# Changing a minibinder against a BlaI/MecI/CopY family regulator

The target is a BlaI/MecI/CopY family transcriptional regulator from Duncaniella muris.

Target sequence: MMEQLTKREEEVMNKFWEKGEATVKEIIATYPEPRPSRTAISTFVKFLVDKGFLGHKPAGNNGFIYYPLIQ

Starting binder: QLSIKAIPFIIKLIKILIRRRRGGEGEEELEEELDEFLDQAVQQTAEVRELIAAAVEVFDYLDNGNYRQAERILRNPRYRPLAYLIRIALNQ

Folding the sequences together gives this model.
């Protein structure tokens, strides 16, 4: 059973459902200015991974590519 | 509501966010501290995680000059502990 998403978690998760897979930097770029900080998006992404909504894999550059586990 | 162990944990985040706002060198060190913090944050209760998200949002608004939006969050009774904890962190 899925854990409930907050409004901000749902907003970020919708970005991933639209893009398929993305880095945090790529998700930030989808926002109009003023854009959320890397800190903010990283926080929500970490919570989404913990809740089982996102998986992650190495990007080859000290970062991760995140992708939906739940449609 | 807020457990005694959660208070210093949230203050640690606020101090990281204050340092980020002040700028300067050490951005890589701040990223490492934040990543370690977030690894522990996922183990917290939903109430604590909600305060963590609110704190991050407040400081994003402050950094963008959106002071009215930051104040709106801090005046919300749901986030009353956050306003108090920010005051404690600033008094260091």
């Amino acid at each position: 059973m899925m854990e409930q998403l907050t409004k901000r978690e749902e907003e970020v998760m919708n970005k991933f459902w639209e893009k398929g897979e993305a880095t945090v930097k790529e998700i930030i770029a989808t926002y109009p200015e003023p854009r959320p900080s890397r800190t903010a998006i990283s926080t929500f992404v970490k919570f989404l991974v913990d809740k089982g909504f996102l998986g992650h894999k190495p990007a080859g550059n000290n970062g991760f590519i995140y992708y939906p586990l739940i449609q | 509501q807020l457990s005694i162990k959660a208070i210093p944990f949230i203050i640690k985040l606020i101090k990281i966010l204050i340092r980020r706002r002040r700028g300067g060198e050490g951005e890589e060190e701040l990223e490492e501290e934040l990543d370690e913090f977030l690894d522990q944050a996922v183990q917290q209760t939903a109430e604590v995680r909600e305060l963590i998200a609110a704190a991050v949002e407040v400081f994003d608004y402050l950094d963008n000059g959106n002071y009215r939006q930051a104040e709106r969050i801090l005046r919300n009774p749901r986030y009353r502990p956050l306003a108090y904890l920010i005051r404690i962190a600033l008094n260091q």

Every structure here is a computer model of the two proteins together, so the binding outcomes are predictions, not measurements.

## Round 1

With A53T and E57D, both in helix 3, predicted binding is stronger, and this design becomes the parent. Like alanine, Thr53 rests against the target's Phe44, but it also reaches Arg8. The shorter Asp57 keeps the salt bridge to that arginine. Nearby, the binder's Arg49 pairs with the target's Asp50, and Ile52 meets Phe47. The fit may be snugger, though neither change can be credited alone.

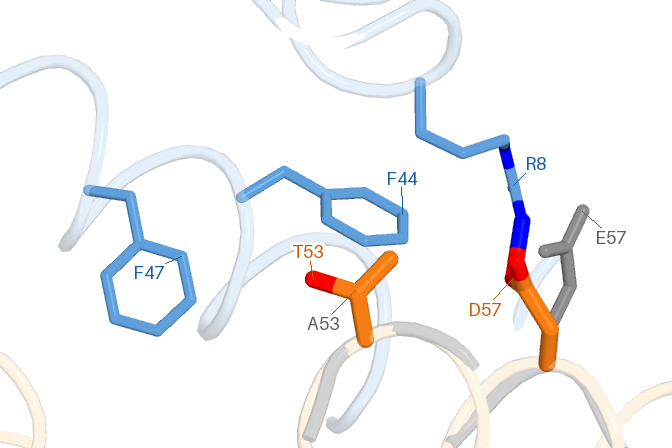
A53T and E57D beside target Arg8, Phe44 and Phe47, with old side chains gray, new ones orange and target residues blue. Only one of the repeated predictions is pictured each time, with dashes for its possible hydrogen bonds; the text counts only contacts that most of the models share.

## Round 2

L17M with E31I ranks lower than the parent. In helix 1, Met17 leans on the target's Thr39, which leucine only grazes. In helix 2, however, Ile31 cannot make glutamate's salt bridge to the target's Arg38, and that loss plausibly outweighs the added packing.

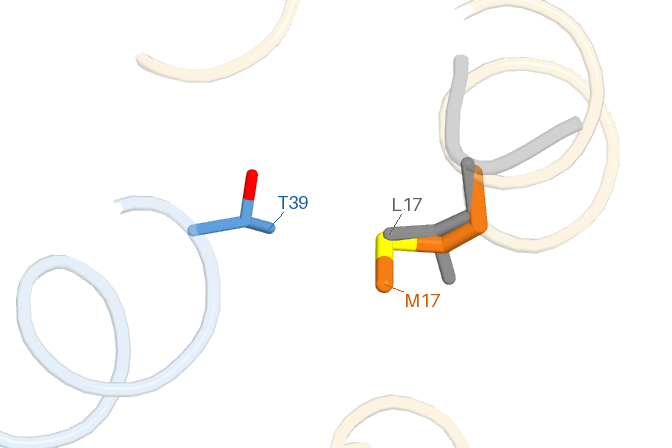
L17M beside target Thr39.

## Round 3

R20G plus L34M scores below the parent. Gly20, in helix 1, gives up arginine's hydrogen bonds to the target's Ser37 and Thr39, while Met34, in helix 2, touches Thr39 as leucine does. The cost could come from the lost bonds, glycine's tendency to loosen helices, or methionine's flexibility.

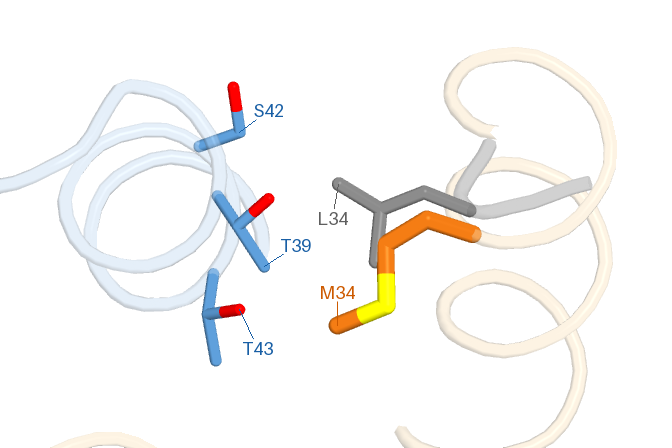
L34M with target Thr39, Ser42 and Thr43.

## Round 4

R20T is predicted to be neutral, and the parent stays. Threonine loses both hydrogen bonds and only brushes the target's Thr39, while the binder's Asp35 gains a salt bridge to Lys46. Arg20's bonds look dispensable, so their loss probably does not explain round 3 by itself.

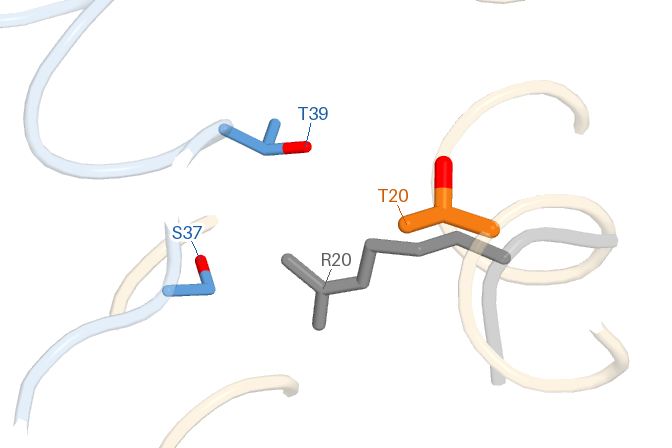
R20T near target Ser37 and Thr39.

## Round 5

N64D is predicted to be severely deleterious. The parent's Asn64, in helix 3, lies against Pro34 in a target loop, but with aspartate the complex cannot be modelled reliably. The two side chains are similar in size, so the new negative charge or the lost hydrogen-bond donor is the likely problem.

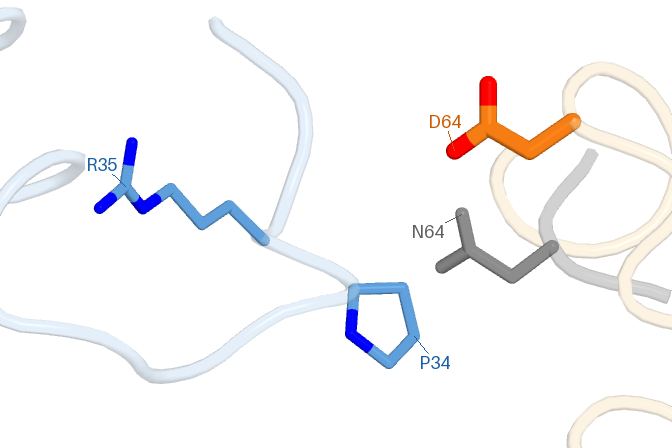
N64D near target Pro34 and Arg35.

## Round 6

Together, V56F and N64Q rank far lower than the parent. Val56, in helix 3, normally nestles against the target's Thr39 and Ala40, and Asn64 against Pro34. Both replacements are larger and may crowd the interface, but there is no trustworthy docked model to show how.

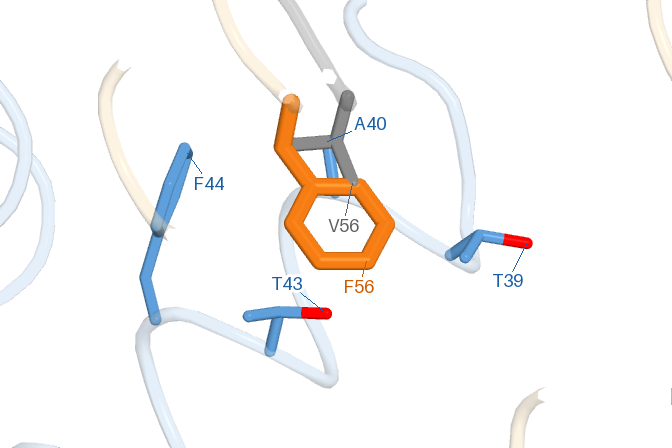
V56F with target Thr39, Ala40, Thr43 and Phe44.

## Round 7

Predicted binding is weaker with D57E and I88A. Glu57 keeps the salt bridge to the target's Arg8, and position 88, in helix 5, is off the interface either way. The contacts do not explain the drop. The shorter acid may fit better, or Ile88 may support the binder's fold.

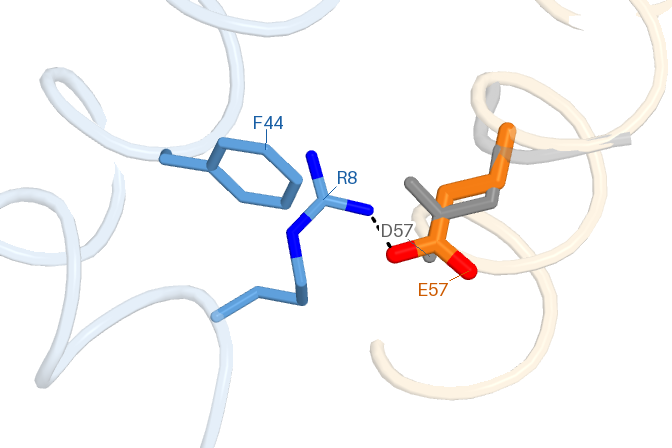
D57E beside target Arg8 and Phe44.

## Round 8

D63E with N64K, both in helix 3, is predicted to be harmful. Glu63 just reaches the target's Ser37, which aspartate does not, and Lys64 preserves the contact with Pro34. The binder's Arg20 loses its hydrogen bond to Ser37, though round 4 suggests that matters little. The longer side chains may simply suit this loop less well.

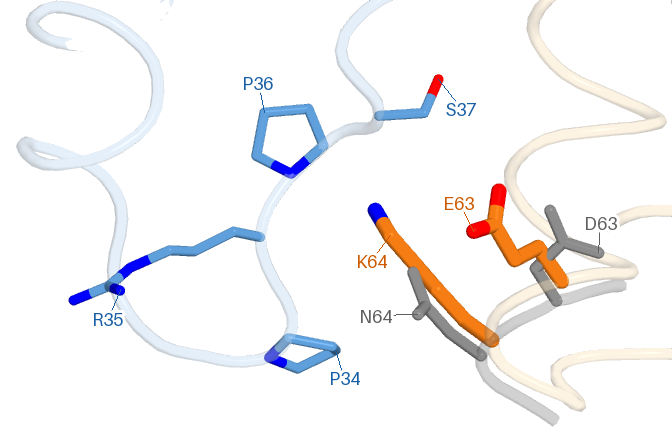
D63E and N64K along target Pro34, Arg35, Pro36 and Ser37.

## Round 9

The pair D57E and D60E scores far below the parent. Glu57 still pairs with the target's Arg8. Glu60, also in helix 3, retains aspartate's hydrogen bonds to the side chain and backbone of Ser37 and adds contacts with Pro36 and Ala40. The drop exceeds that of round 7, which shares D57E, hinting that the extra length at 60 strains the fit.

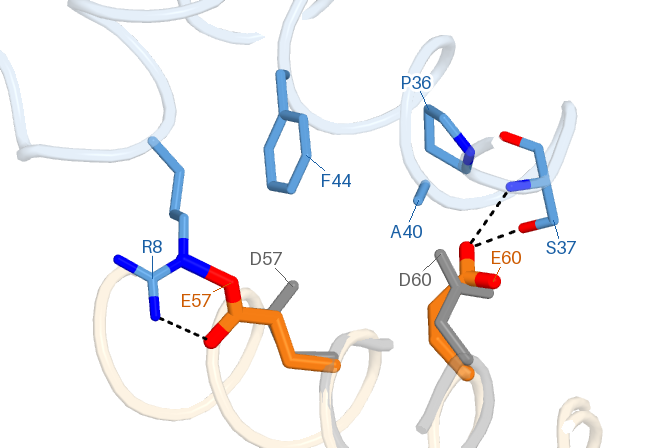
D57E and D60E with target Arg8, Pro36, Ser37, Ala40 and Phe44.

## Round 10

L34Y is predicted to be beneficial and joins Thr53 and Asp57 in the new parent. Tyrosine keeps leucine's contact with the target's Thr39 and adds a hydrogen bond to Thr43, although the binder's Ile52 leaves Phe47. A ring tipped with a hydroxyl seems well matched to threonines, which offer both methyl groups and hydrogen-bonding partners.

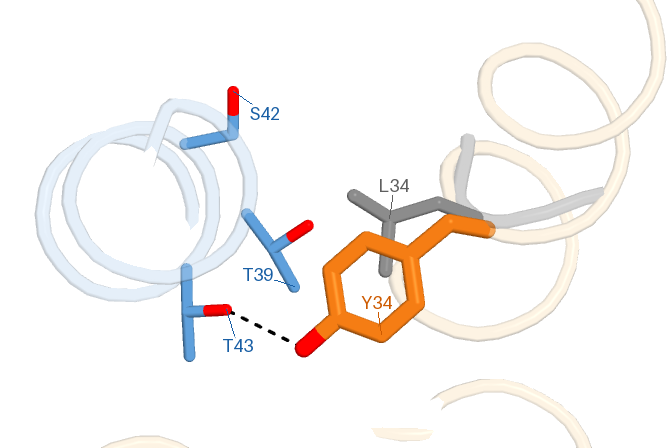
L34Y beside target Thr39, Ser42 and Thr43.

## Round 11

With V56F alone, predicted binding is much weaker. The ring extends beyond valine's partners, the target's Thr39 and Ala40, to Thr43 and Phe44. New hydrogen bonds appear elsewhere, but the binder's Glu31 loses its salt bridge to Arg38, and Leu38 parts from Ser42. Phenylalanine probably acts as a wedge that shifts helix 2.

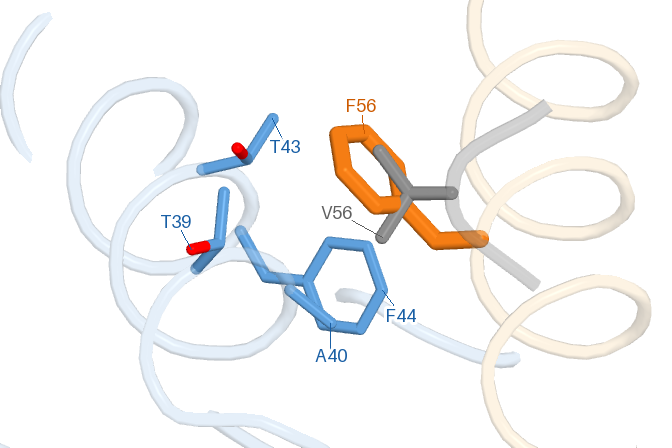
V56F among target Thr39, Ala40, Thr43 and Phe44.

## Round 12

Q43P combined with V56F ranks far lower. Position 43, in helix 2, makes no lasting target contact with either residue, and Phe56 again spreads across four target residues. Some contacts form elsewhere, but the binder's Asp39 loses its salt bridge to Lys46, and Ala41 leaves Phe47. Proline may distort the helix, though V56F alone is enough for a large drop.

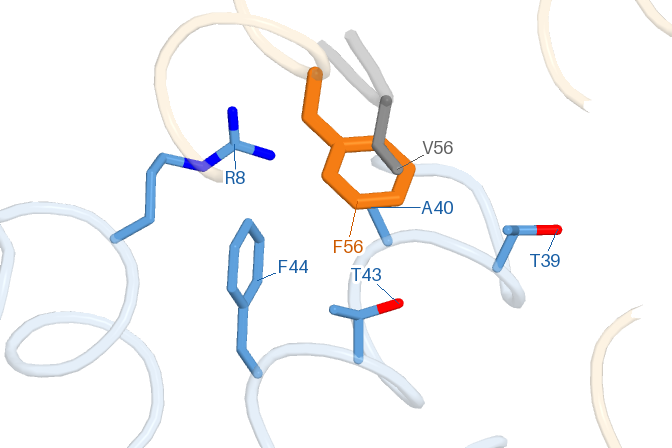
V56F with target Arg8, Thr39, Ala40, Thr43 and Phe44.

## Round 13

L17E and L38F together are predicted to be very harmful, and no dependable binding arrangement emerges. In the parent, Leu17 skims the target's Thr39, while Leu38, in helix 2, sits against Ser42, Thr43 and Lys46. Either a charge at 17 or a bulky ring at 38 could be responsible.

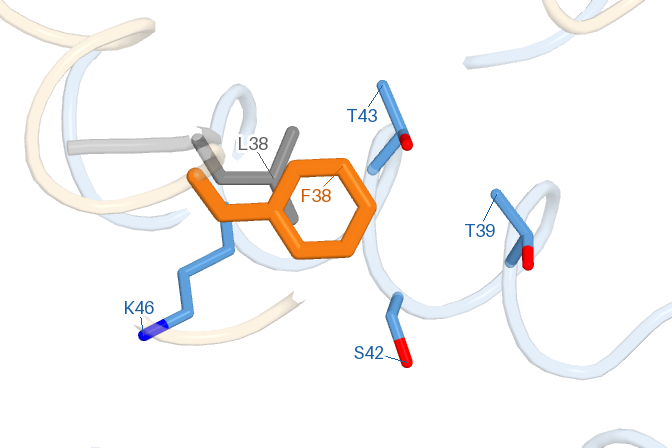
L38F near target Thr39, Ser42, Thr43 and Lys46.

## Round 14

Q44L scores below the parent. Neither side chain at this binder loop position engages the target, yet the distant salt bridge from the binder's Glu31 to Arg38 disappears. The effect is presumably indirect, and the contacts do not reveal how it arises.

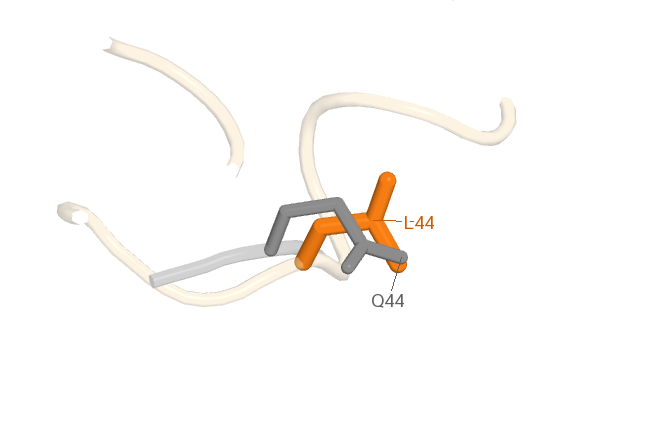
Q44L, with no target residue close enough to draw.

## Round 15

Predicted binding is far weaker with E28P and V56F, and the binder's placement becomes uncertain. The parent's Glu28, in helix 2, is off the interface. Since Phe56 alone is so costly in place of valine against the target's Thr39 and Ala40, this says little about the proline.

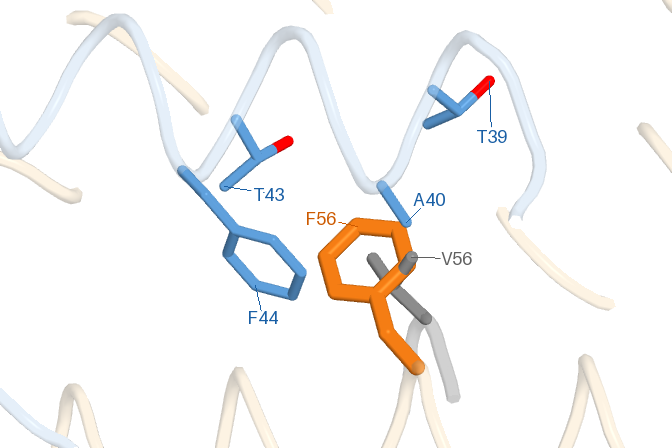
V56F near target Thr39, Ala40, Thr43 and Phe44.

## Round 16

L38A with D39E, both in helix 2, is predicted to be strongly deleterious. Ala38 still touches the target's Lys46 but no longer reaches Ser42 or Thr43. Glu39 has aspartate's charge yet misses its salt bridge to Lys46, and the binder's Arg49 ends up near the like-charged Lys51. Lost packing and poorer charge pairing may both contribute.

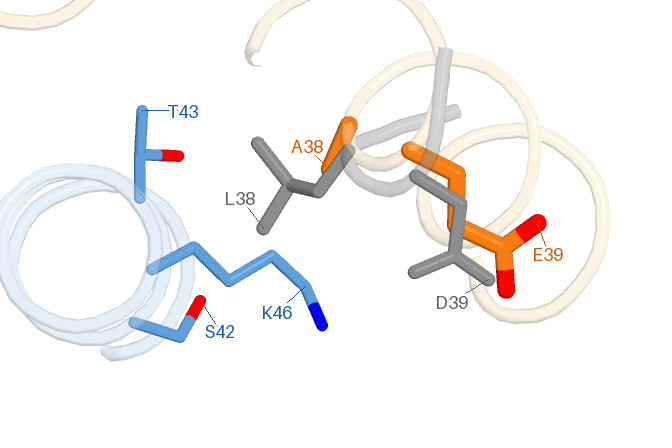
L38A and D39E beside target Ser42, Thr43 and Lys46.

## Round 17

The design with I18L and Y34F ranks lower. Position 18, in helix 1, stays clear of the target. Phe34 keeps the contact with the target's Thr39 but lacks the hydroxyl that bonds to Thr43, and the binder's Glu31 and Val56 each lose some packing. This fits a role for the tyrosine's hydrogen bond, although I18L could share the blame.

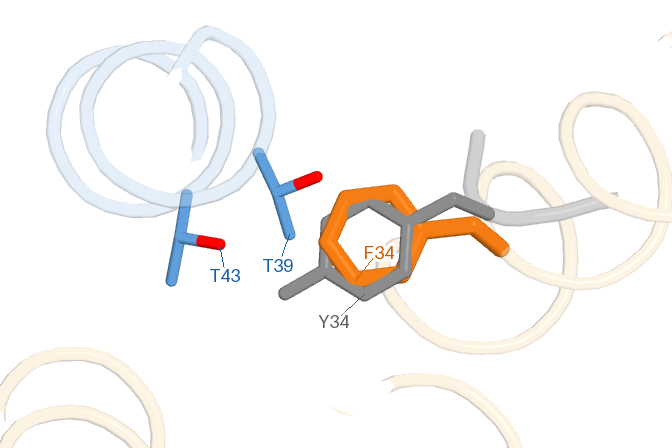
Y34F beside target Thr39 and Thr43.

## Round 18

E27D is predicted to be harmless but brings no clear gain, so the parent is kept. Neither acid at this helix 2 position holds on to the target, and a regained contact between the binder's Ile52 and Phe47 makes no evident difference.

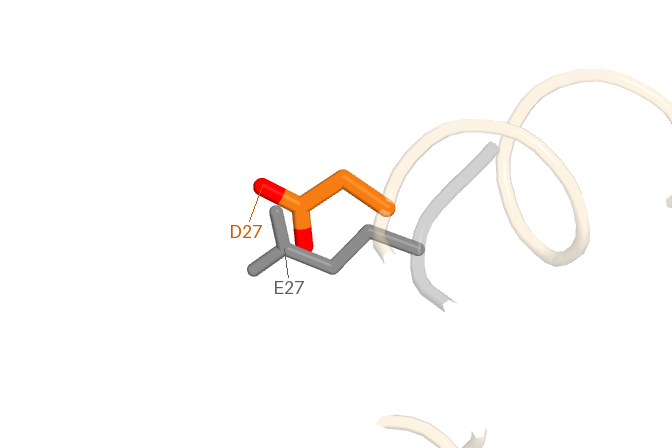
E27D, with no target residue near enough to show.

## What the predictions favor

The best design is the one from round 10, carrying L34Y, A53T and E57D. It ranks far higher than the starting binder, and its interface is modelled with confidence.

Final binder: QLSIKAIPFIIKLIKILIRRRRGGEGEEELEEEYDEFLDQAVQQTAEVRELITAAVDVFDYLDNGNYRQAERILRNPRYRPLAYLIRIALNQ

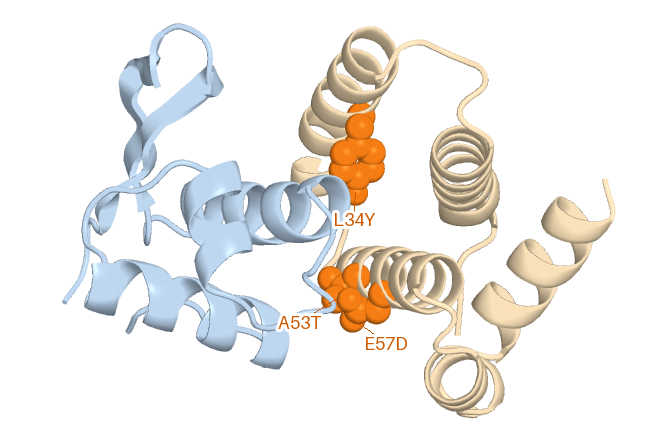
The final complex, with the target pale blue, the binder pale orange and the side chains that differ from the start as orange spheres.

Binder helices 2 and 3 carry most of the interface. Against the target's Thr39, Ala40 and Thr43, the predictions favor tyrosine at 34 for packing plus a hydrogen bond, compact valine at 56, and apparently a medium-sized leucine at 38. Thr53 meets the target's Phe44, while Ala41, Val42 and Arg49 cover Phe47, although those three are never varied.

Around this patch, the favored design places acids opposite the target's basic residues: Glu31 at Arg38, Asp39 at Lys46 and Asp57 at Arg8. Along the target's loop, it uses Asp60 to hydrogen-bond with Ser37 and neutral Asn64 against Pro34. The binder's positions 20 and 27 tolerate threonine and aspartate, respectively.

The clearest things to avoid are phenylalanine at 56 and aspartate at 64. Lengthening the aspartates at 39, 57 or 60, resizing Leu38 and removing the charge at 31 also look unfavorable, though each is tested only alongside another change. In these models, extra contacts help little when a side chain seems too large for its site.